Antibody edits against an ANR family transcriptional regulator

Our target is an ANR family transcriptional regulator from Haemophilus parahaemolyticus, possibly one domain of it: MQPLKNFTTLLESPEAYNARVRAVHLEKMAAREEKDKPRRHKLYTEAAELWEKAKALKQCADLMAYCERRKAYCLSTAALASK

Our starting binder is an antibody Fv: VH: DVQLQESGPSLVKPSQTLSLTCSVTGDSVTRHLWSWIRKFPGNRLEYMGYVLYSGTKSYNPSLKSRISITRDTSKNQYYLDLNSVTTEDTATYYCANDDYGYWGQGTLVTVSA VL: DIVLTQSPATLSVTPGNSVSLSCRASQSVFNDLHWYQQKSHESPRLLIKFIDQSLSGIPSRFSGSGSGTDFTLSINSVETEDFGMYFCQQSFFTPFTFGGGTKLEIK

This is the structural model for those sequences.
Amino acid sequence: MQPLKNFTTLLESPEAYNARVRAVHLEKMAAREEKDKPRRHKLYTEAAELWEKAKALKQCADLMAYCERRKAYCLSTAALASK
Amino acid sequence: DVQLQESGPSLVKPSQTLSLTCSVTGDSVTRHLWSWIRKFPGNRLEYMGYVLYSGTKSYNPSLKSRISITRDTSKNQYYLDLNSVTTEDTATYYCANDDYGYWGQGTLVTVSA
Amino acid sequence: DIVLTQSPATLSVTPGNSVSLSCRASQSVFNDLHWYQQKSHESPRLLIKFIDQSLSGIPSRFSGSGSGTDFTLSINSVETEDFGMYFCQQSFFTPFTFGGGTKLEIK
Repeated sequence: MQPLKNFTTLLESPEAYNARVRAVHLEKMAAREEKDKPRRHKLYTEAAELWEKAKALKQCADLMAYCERRKAYCLSTAALASK
Repeated sequence: DVQLQESGPSLVKPSQTLSLTCSVTGDSVTRHLWSWIRKFPGNRLEYMGYVLYSGTKSYNPSLKSRISITRDTSKNQYYLDLNSVTTEDTATYYCANDDYGYWGQGTLVTVSA
Repeated sequence: DIVLTQSPATLSVTPGNSVSLSCRASQSVFNDLHWYQQKSHESPRLLIKFIDQSLSGIPSRFSGSGSGTDFTLSINSVETEDFGMYFCQQSFFTPFTFGGGTKLEIK
């Protein structure tokens, strides 16, 4: 996964970048978990926490908004898995 | 399941405000990302804007002086207002939940004198 | 605004054959590239989110791939129900944008 070069490489801390990359990794694992709904729910919930961590590290407004959208997706998809 | 349904006028006169309602069932408008998208004649799709669970909004800059997206959590609805319409605003309007990828059935709005 | 260029505009295929639909972004959109299907007289249906994550209930013959600016929707062994319009959409840069679409039709 490549860092975003336009503005995020100048404004994104290593910790925020690592949280984003790990969140995406958990999302990919969750997407492949079709049978174990509790595990799928857990993976998306953990990804949402990492998006919140990335947002809280005070990035530029665009990146914070992006993290907020990604968190919303993870929580929405976790809710589908918990039914 | 989550369902979305657009409602509002099918005919609006130029210079008036187009107002549409999206009624949501099966989930809360206080969660997720809720959007308005329109399809012009000729199959061109335009993302108009969204409201996020947090209340954060984003509007397409081509529309930002004319567009407003609001929600009413007690009715579980969200709304599109598009001011000062012209015939170029004739399109099918959809409300959508981007997170699940669910769209309403769409409502054709014609702007004509 | 990010331009998404889809090619070809029309793709004619005999059922049973496999196809690939292309979407090219004017700049990198990270992994925020999604694919929709729209059949005549229906609303768009999300097939794949974030390049390669299929939605629940989407047939396994649909798959996505790509990175950076070049993305592909693949349909293995096309069925007659698959004919219609396919759109890519990016959600990294605001405003979000759609591609112009590829029409998949019977040969």

The site is mostly helical. The heavy chain, HC, meets target Glu68, Ala72, Ser76 and Leu80; the light chain, LC, meets Tyr66 and Arg70; both reach Arg69 and Tyr73. Binder residues carry HC or LC, others are the target's, and numbering is sequential along each chain. Every structure and verdict here comes from computation, and nothing is measured.

We begin with tryptophan in place of LC Asp32 and tyrosine in place of LC Thr94. The binder bearing these edits is predicted to stick far worse than the current lead, our starting design. Asp32, in CDR-L1, hydrogen-bonds to target Tyr66 and forms a salt bridge with Arg70, while LC Thr94 only grazes Arg69. The candidate finds no reliable placement, plausibly because a bulky, neutral ring cannot replace that carboxylate.

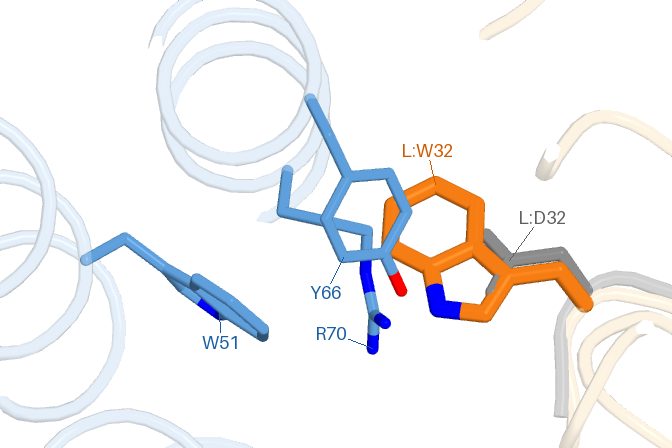
Tryptophan in place of LC Asp32, overlaid on the earlier pose near target Tyr66 and Arg70, with the old side chain gray, the new one orange and target residues blue. Throughout, dashed lines are the polar contacts of just the one model drawn; the discussion ignores those that don't recur across predictions.

Next come glutamate in place of HC Leu52 and methionine in place of LC Gln53. The modelled complex seems far more loosely bound. The leucine rests against target Glu68 and Arg69, and the glutamine against Ala31. With no trustworthy new pose, we can only suspect repulsion between the added acid and Glu68.

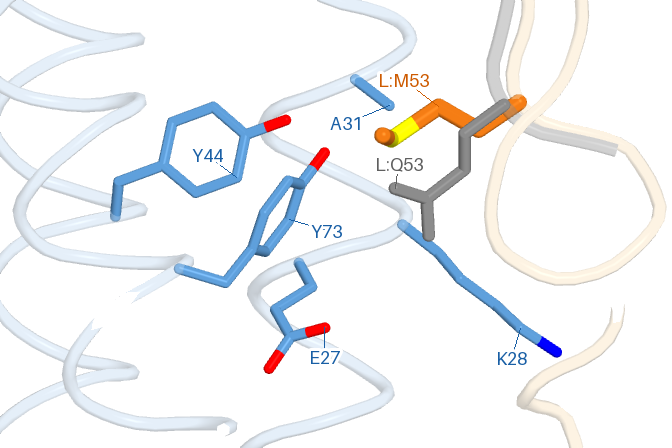
Methionine in place of LC Gln53, overlaid on the earlier pose near target Lys28 and Ala31.

With valine in place of LC Phe50 and alanine in place of LC Phe96, the binder may well, by prediction, bind far less avidly. The first ring lies against target Arg70 and Tyr73, the second against Arg69. The candidate's position is uncertain, but smaller side chains probably cannot supply the flat faces that suit arginine and tyrosine.

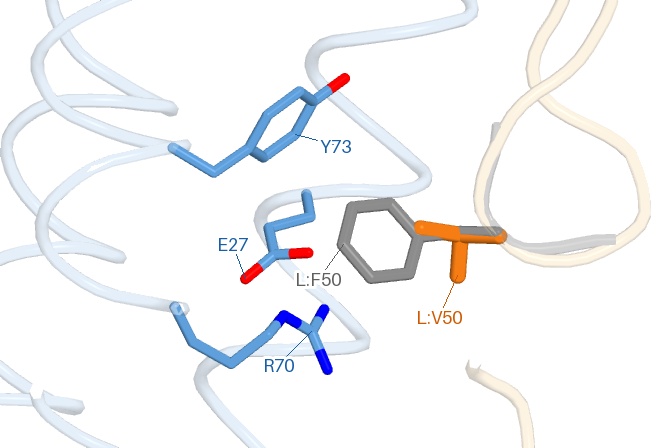
Valine in place of LC Phe50, overlaid on the earlier pose near target Arg70 and Tyr73.

Now take asparagine in place of HC Tyr100 and glutamine in place of LC Phe50. In simulations, this candidate is predicted to bind less favorably than the current lead. HC Tyr100 covers target Ser76 and Leu80, whereas asparagine merely brushes Tyr73. LC Gln50 likewise only skims Tyr66 and Arg70, and the binder shifts. Both amides seem poor substitutes for the rings' packing.

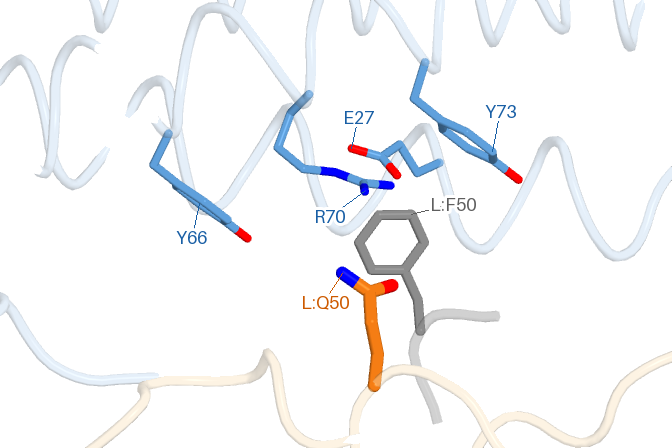
Glutamine in place of LC Phe50, with target Tyr66, Arg70 and Tyr73.

For valine in place of HC Arg31 and methionine in place of LC Gln53, predicted affinity is badly compromised. HC position 31 hardly meets the target either way, and the methionine loses glutamine's contact with target Ala31. The binder shifts and LC Asp32 gives up its salt bridge to Arg70. That may explain the drop, though not which edit triggers it.

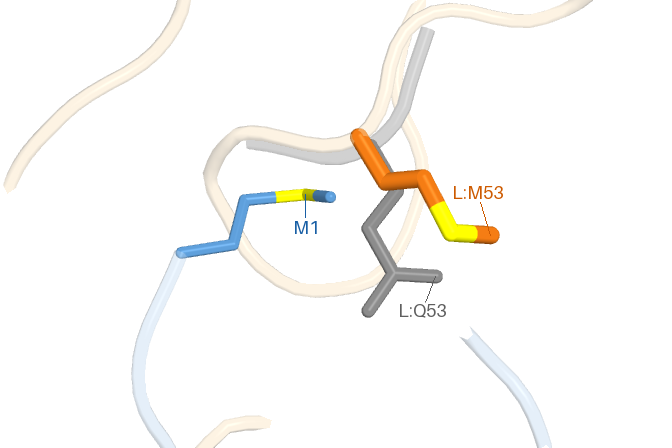
Methionine in place of LC Gln53 near target Met1, with the old binder overlaid on the new pose.

The next candidate has valine in place of HC Leu33, phenylalanine in place of HC Leu52 and tyrosine in place of LC Phe50. It is expected to stick far worse than the current lead. Both leucines pack against target Arg69, and LC Phe50 against Arg70 and Tyr73. No dependable pose emerges; shrinking one leucine while enlarging the other may spoil the fit around Arg69.

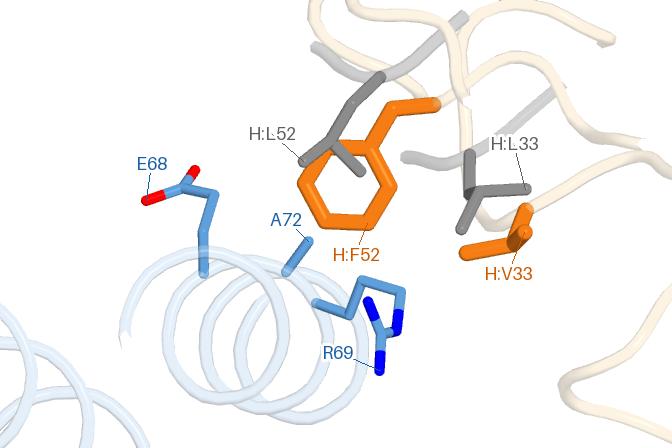
Valine in place of HC Leu33 and phenylalanine in place of HC Leu52, with target Glu68, Arg69 and Ala72.

With threonine in place of HC Ser54 and histidine in place of HC Tyr100, the computed complex seems more tightly bound. Threonine keeps serine's hydrogen bond to target Glu68. Histidine, in CDR-H3, keeps the packing on Ser76 and Leu80, adds Tyr73 and hydrogen-bonds to Thr77, although HC Asp99 lets go of Ser76. A compact polar ring appears to suit this partly polar patch. Both edits enter the current lead.

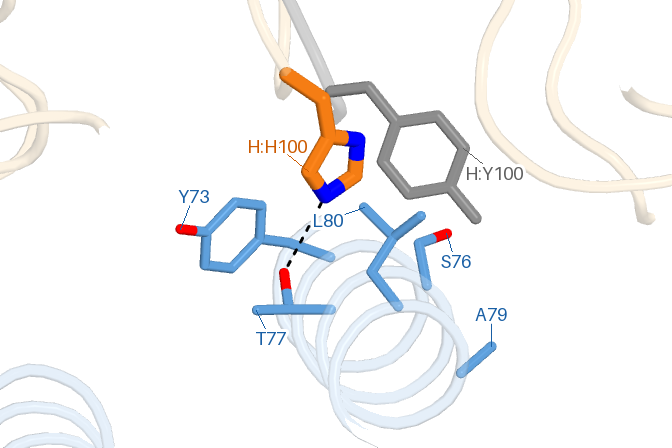
Histidine in place of HC Tyr100, with target Tyr73, Ser76, Thr77 and Leu80.

With serine in place of both HC Arg31 and HC Thr56, the prediction is that the binder may well bind about as before. Neither residue at HC position 31 holds a steady contact. HC Ser56 preserves the hydrogen bond to target Glu68, suggesting that the hydroxyl matters more than threonine's methyl. We keep the current lead.

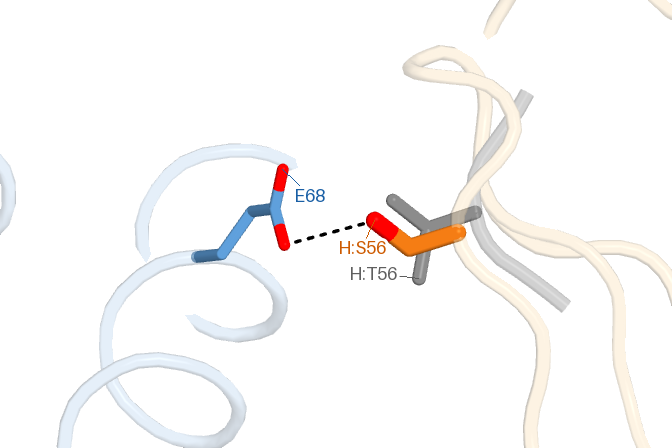
Serine in place of HC Thr56, with target Glu68.

Consider aspartate in place of LC Asn31 and leucine in place of LC Phe93. In simulations, this candidate is predicted to bind more favorably than the current lead. By now the asparagine only skims target Val24, Tyr66 and Arg70; aspartate packs against Val24 and forms a salt bridge with Arg70, giving that arginine another acidic partner. Leucine reaches Leu10 and Asp62, where phenylalanine just brushed Lys5. Either edit could be helping, and we carry both forward.

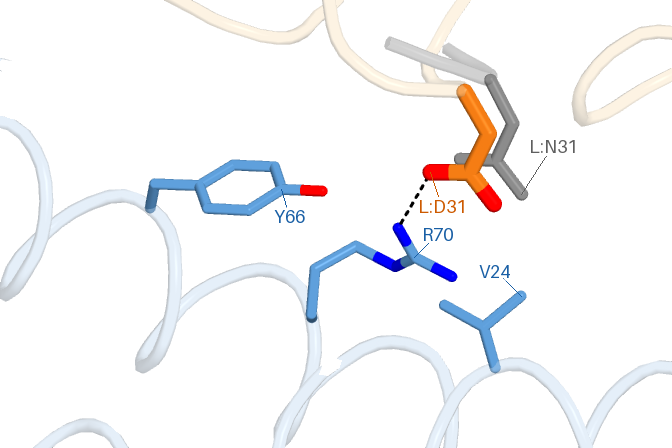
Aspartate in place of LC Asn31, with target Val24, Tyr66 and Arg70.

For arginine in place of HC Gly26, tyrosine in place of LC Phe30 and asparagine in place of LC Asp31, computed affinity is compromised. Restoring the neutral amide removes the new salt bridge to target Arg70, a likely cost. The tyrosine also leaves Arg20 and Tyr66 for Leu4 and Lys5, and HC position 26 loses its backbone hydrogen bond to Lys83.

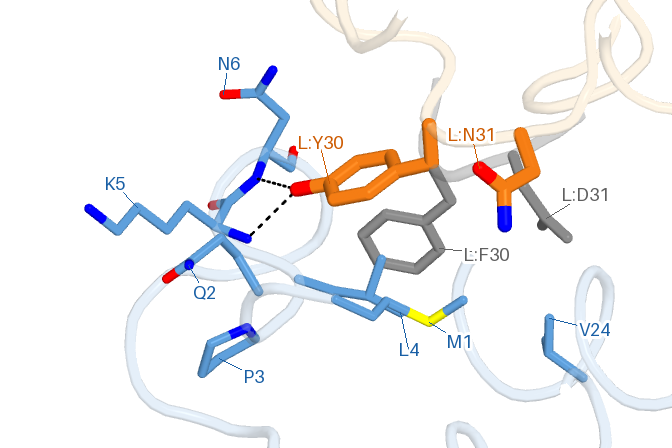
Tyrosine in place of LC Phe30 and asparagine in place of LC Asp31, with target Leu4, Lys5 and Val24.

The binder bearing tryptophan in place of LC Phe30 and proline in place of LC Leu93 is predicted to stick about as well as the current lead. The larger ring retains target Arg20 and Tyr66 and adds Glu12 and Leu63. Proline abandons Leu10 and Asp62, and LC Phe92 loses its backbone hydrogen bond to Arg69. Gains and losses may cancel, and neither edit stays.

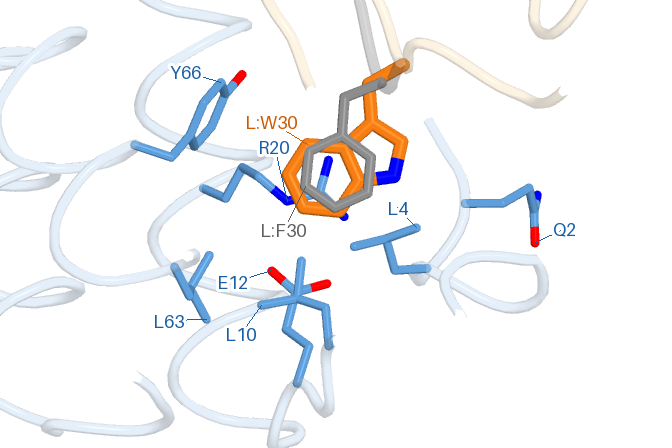
Tryptophan in place of LC Phe30, with target Glu12, Arg20, Leu63 and Tyr66.

Now we put glutamate in place of HC Tyr53, arginine in place of HC Asp99 and glutamine in place of LC Phe92. The modelled complex seems more tightly bound. The HC edits keep their packing on target Ala72 and Tyr73, respectively, though the arginine sits near the like-charged Arg69. Glutamine retains Tyr66 and the backbone bond to Arg69 but sheds Leu10 and Leu63. Nearby, HC Leu52 regains Arg69, and HC His100 moves its hydrogen bond from Thr77 to Ser76. These contacts don't clearly explain the gain. The candidate becomes the current lead.

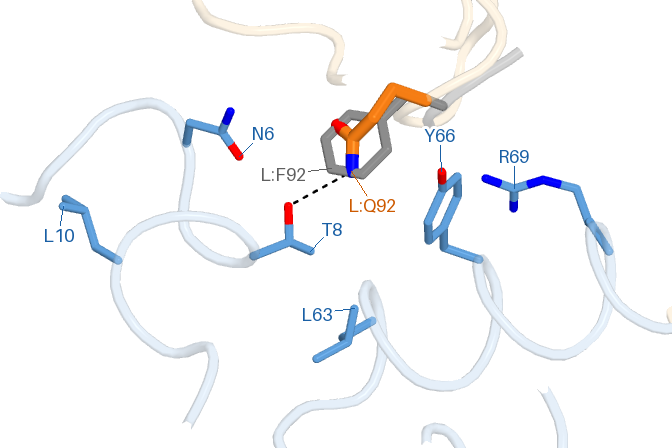
Glutamine in place of LC Phe92, with target Leu63, Tyr66 and Arg69.

With asparagine in place of HC Thr56, valine in place of LC Asp31 and isoleucine in place of LC Asp32, the binder is expected to bind far less avidly. The hydrogen bond to target Glu68 disappears, as do both salt bridges to Arg70. The binder docks differently, with valine on His25 and isoleucine on Asn18 and Arg22. Those polar contacts probably help fix its orientation.

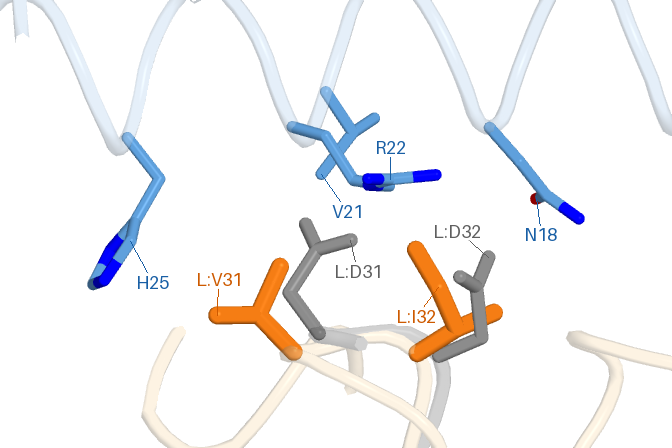
Valine in place of LC Asp31 and isoleucine in place of LC Asp32 near target Asn18, Arg22 and His25, with the old binder overlaid on the new pose.

Then come isoleucine in place of HC Leu33 and tyrosine in place of LC Phe50. In simulations, the candidate is predicted to bind about as favorably as the current lead, which we retain. Isoleucine trades target Arg69 for Ala72. Tyrosine drops a backbone hydrogen bond to Lys28 but still covers Arg70 and Tyr73. Since it is tolerated here, its earlier poor showing may reflect the accompanying HC edits.

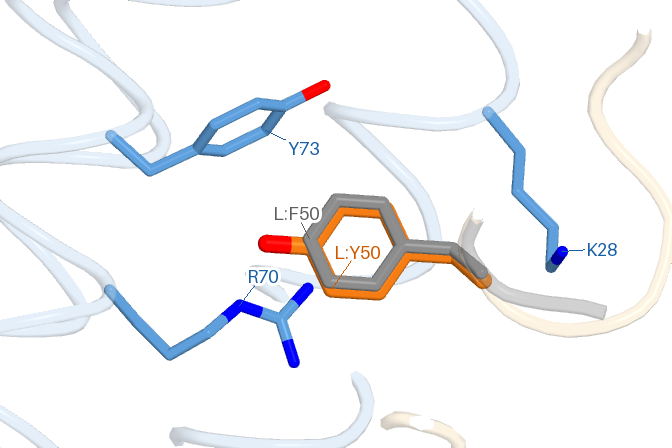
Tyrosine in place of LC Phe50, with target Lys28, Arg70 and Tyr73.

For lysine in place of HC Arg31 and leucine in place of LC Phe96, predicted affinity is compromised. Lysine gives up only glancing contacts. Leucine, however, scarcely reaches target Arg69, where the ring packed, and HC Leu33 and HC Leu52 lose that arginine too. Since serine was tolerated at HC position 31, the missing ring is the likelier cause.

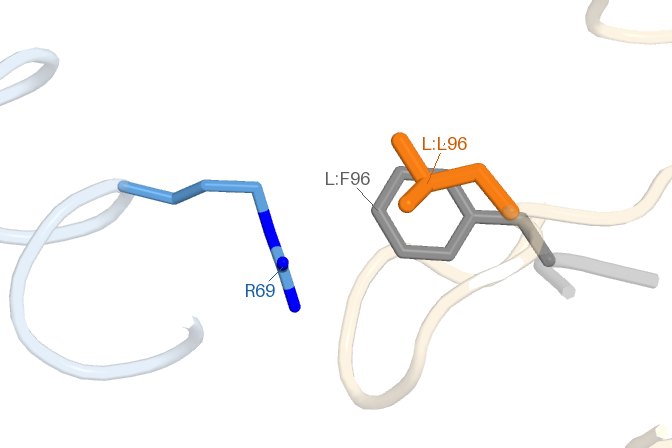
Leucine in place of LC Phe96, with target Arg69.

The binder bearing proline in place of LC Phe30 and glutamine in place of LC Asp31 is computed to stick worse than the current lead. Proline gives up the ring's packing on target Thr9, Arg20 and Tyr66 and just grazes Pro3. Glutamine still touches Val24 but has no charge to offer Arg70. Both losses could contribute.

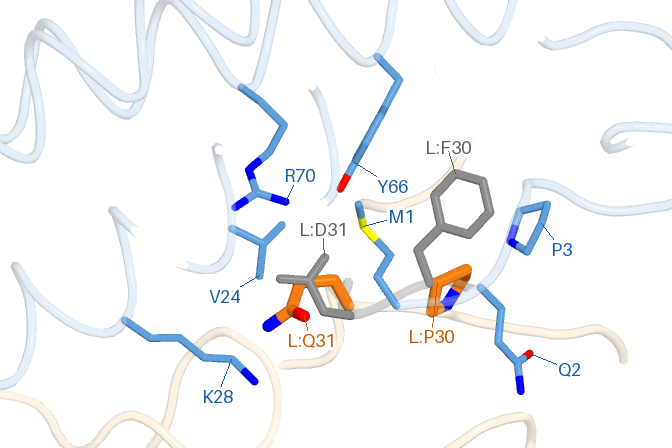
Proline in place of LC Phe30 and glutamine in place of LC Asp31, with target Pro3, Val24, Tyr66 and Arg70.

With tryptophan in place of HC Tyr50 and methionine in place of LC Gln53, the modelled complex seems far more loosely bound. Tryptophan still packs against target Arg69 but lacks the hydroxyl that hydrogen-bonded to it. Methionine keeps Ala31 and adds Lys28, while LC Phe30 slips off Tyr66. The lost hydrogen bond is a suspect, but so is the methionine, which has fared badly with each partner.

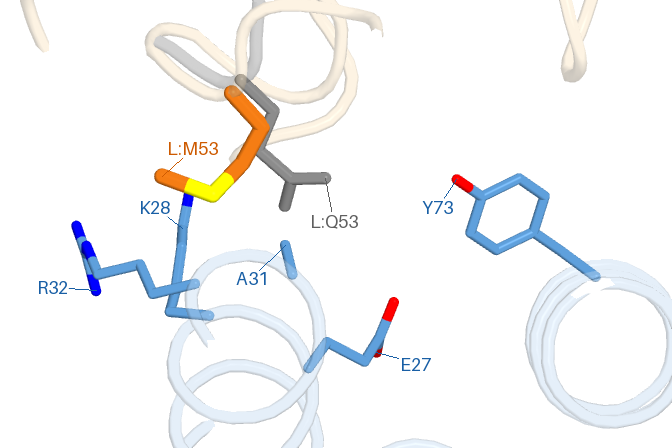
Methionine in place of LC Gln53, with target Lys28 and Ala31.

With tryptophan in place of LC Lys49 and tyrosine in place of LC Gln92, the binder may well, by prediction, bind far less avidly. The framework lysine's hydrogen bond to target Tyr73 gives way to packing alone. LC Tyr92 keeps Tyr66 and the backbone bond to Arg69 and adds Leu63. Extra bulk may not repay the lost hydrogen bond, but the contacts leave so large a drop unexplained.

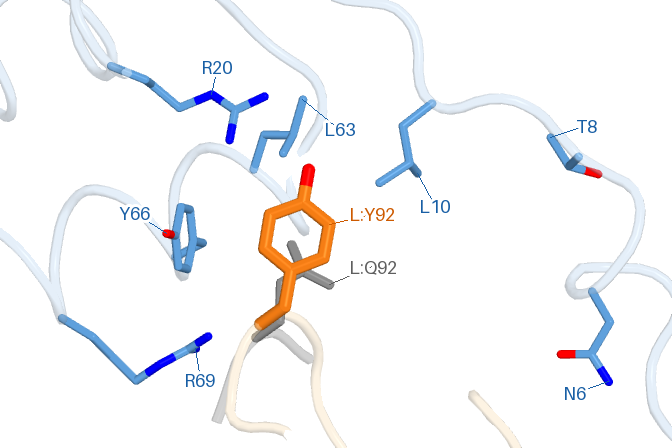
Tyrosine in place of LC Gln92, with target Leu63, Tyr66 and Arg69.

The best design overall carries HC Glu53, Thr54, Arg99 and His100 with LC Asp31, Gln92 and Leu93. It is predicted to bind far better than the start, through a confidently modelled interface, and it reads: VH: DVQLQESGPSLVKPSQTLSLTCSVTGDSVTRHLWSWIRKFPGNRLEYMGYVLETGTKSYNPSLKSRISITRDTSKNQYYLDLNSVTTEDTATYYCANDRHGYWGQGTLVTVSA VL: DIVLTQSPATLSVTPGNSVSLSCRASQSVFDDLHWYQQKSHESPRLLIKFIDQSLSGIPSRFSGSGSGTDFTLSINSVETEDFGMYFCQQSQLTPFTFGGGTKLEIK

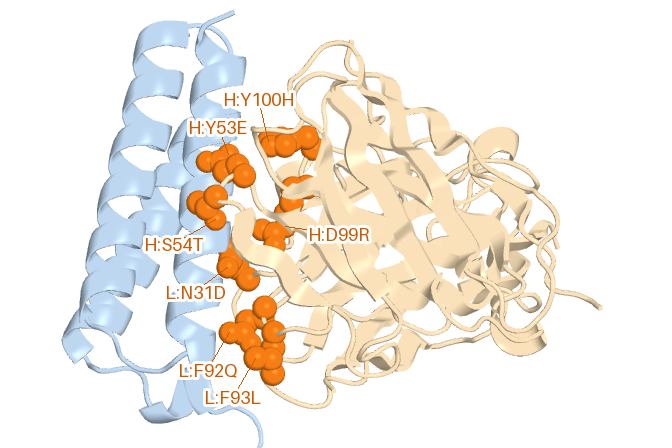
The whole final complex, with the target pale blue, the binder pale orange and side chains that differ from the start as orange spheres.

So what does this target want? Our edits always come in groups, so each preference is an inference. For target Arg70, the predictions favor aspartates at LC 31 and 32, plus phenylalanine or tyrosine at LC 50, which also covers Tyr73. For target Arg69, they favor the ring of LC Phe96, the hydroxyl of HC Tyr50 and aliphatic packing from HC 33 and 52.

Around that core, they favor small hydroxyl side chains at HC 54 and 56 for target Glu68, histidine at HC 100 for the patch from Tyr73 to Leu80, and a ring at LC 30 that stays on Arg20 and Tyr66. Glutamine at LC 92 and leucine at LC 93 fit the best design, while HC 31 contributes little directly.

They argue against neutralizing the LC aspartates, removing the rings beside the target's arginines, replacing HC Leu52 with an acid or a ring, putting tryptophan at HC 50 or LC 49, and putting methionine at LC 53.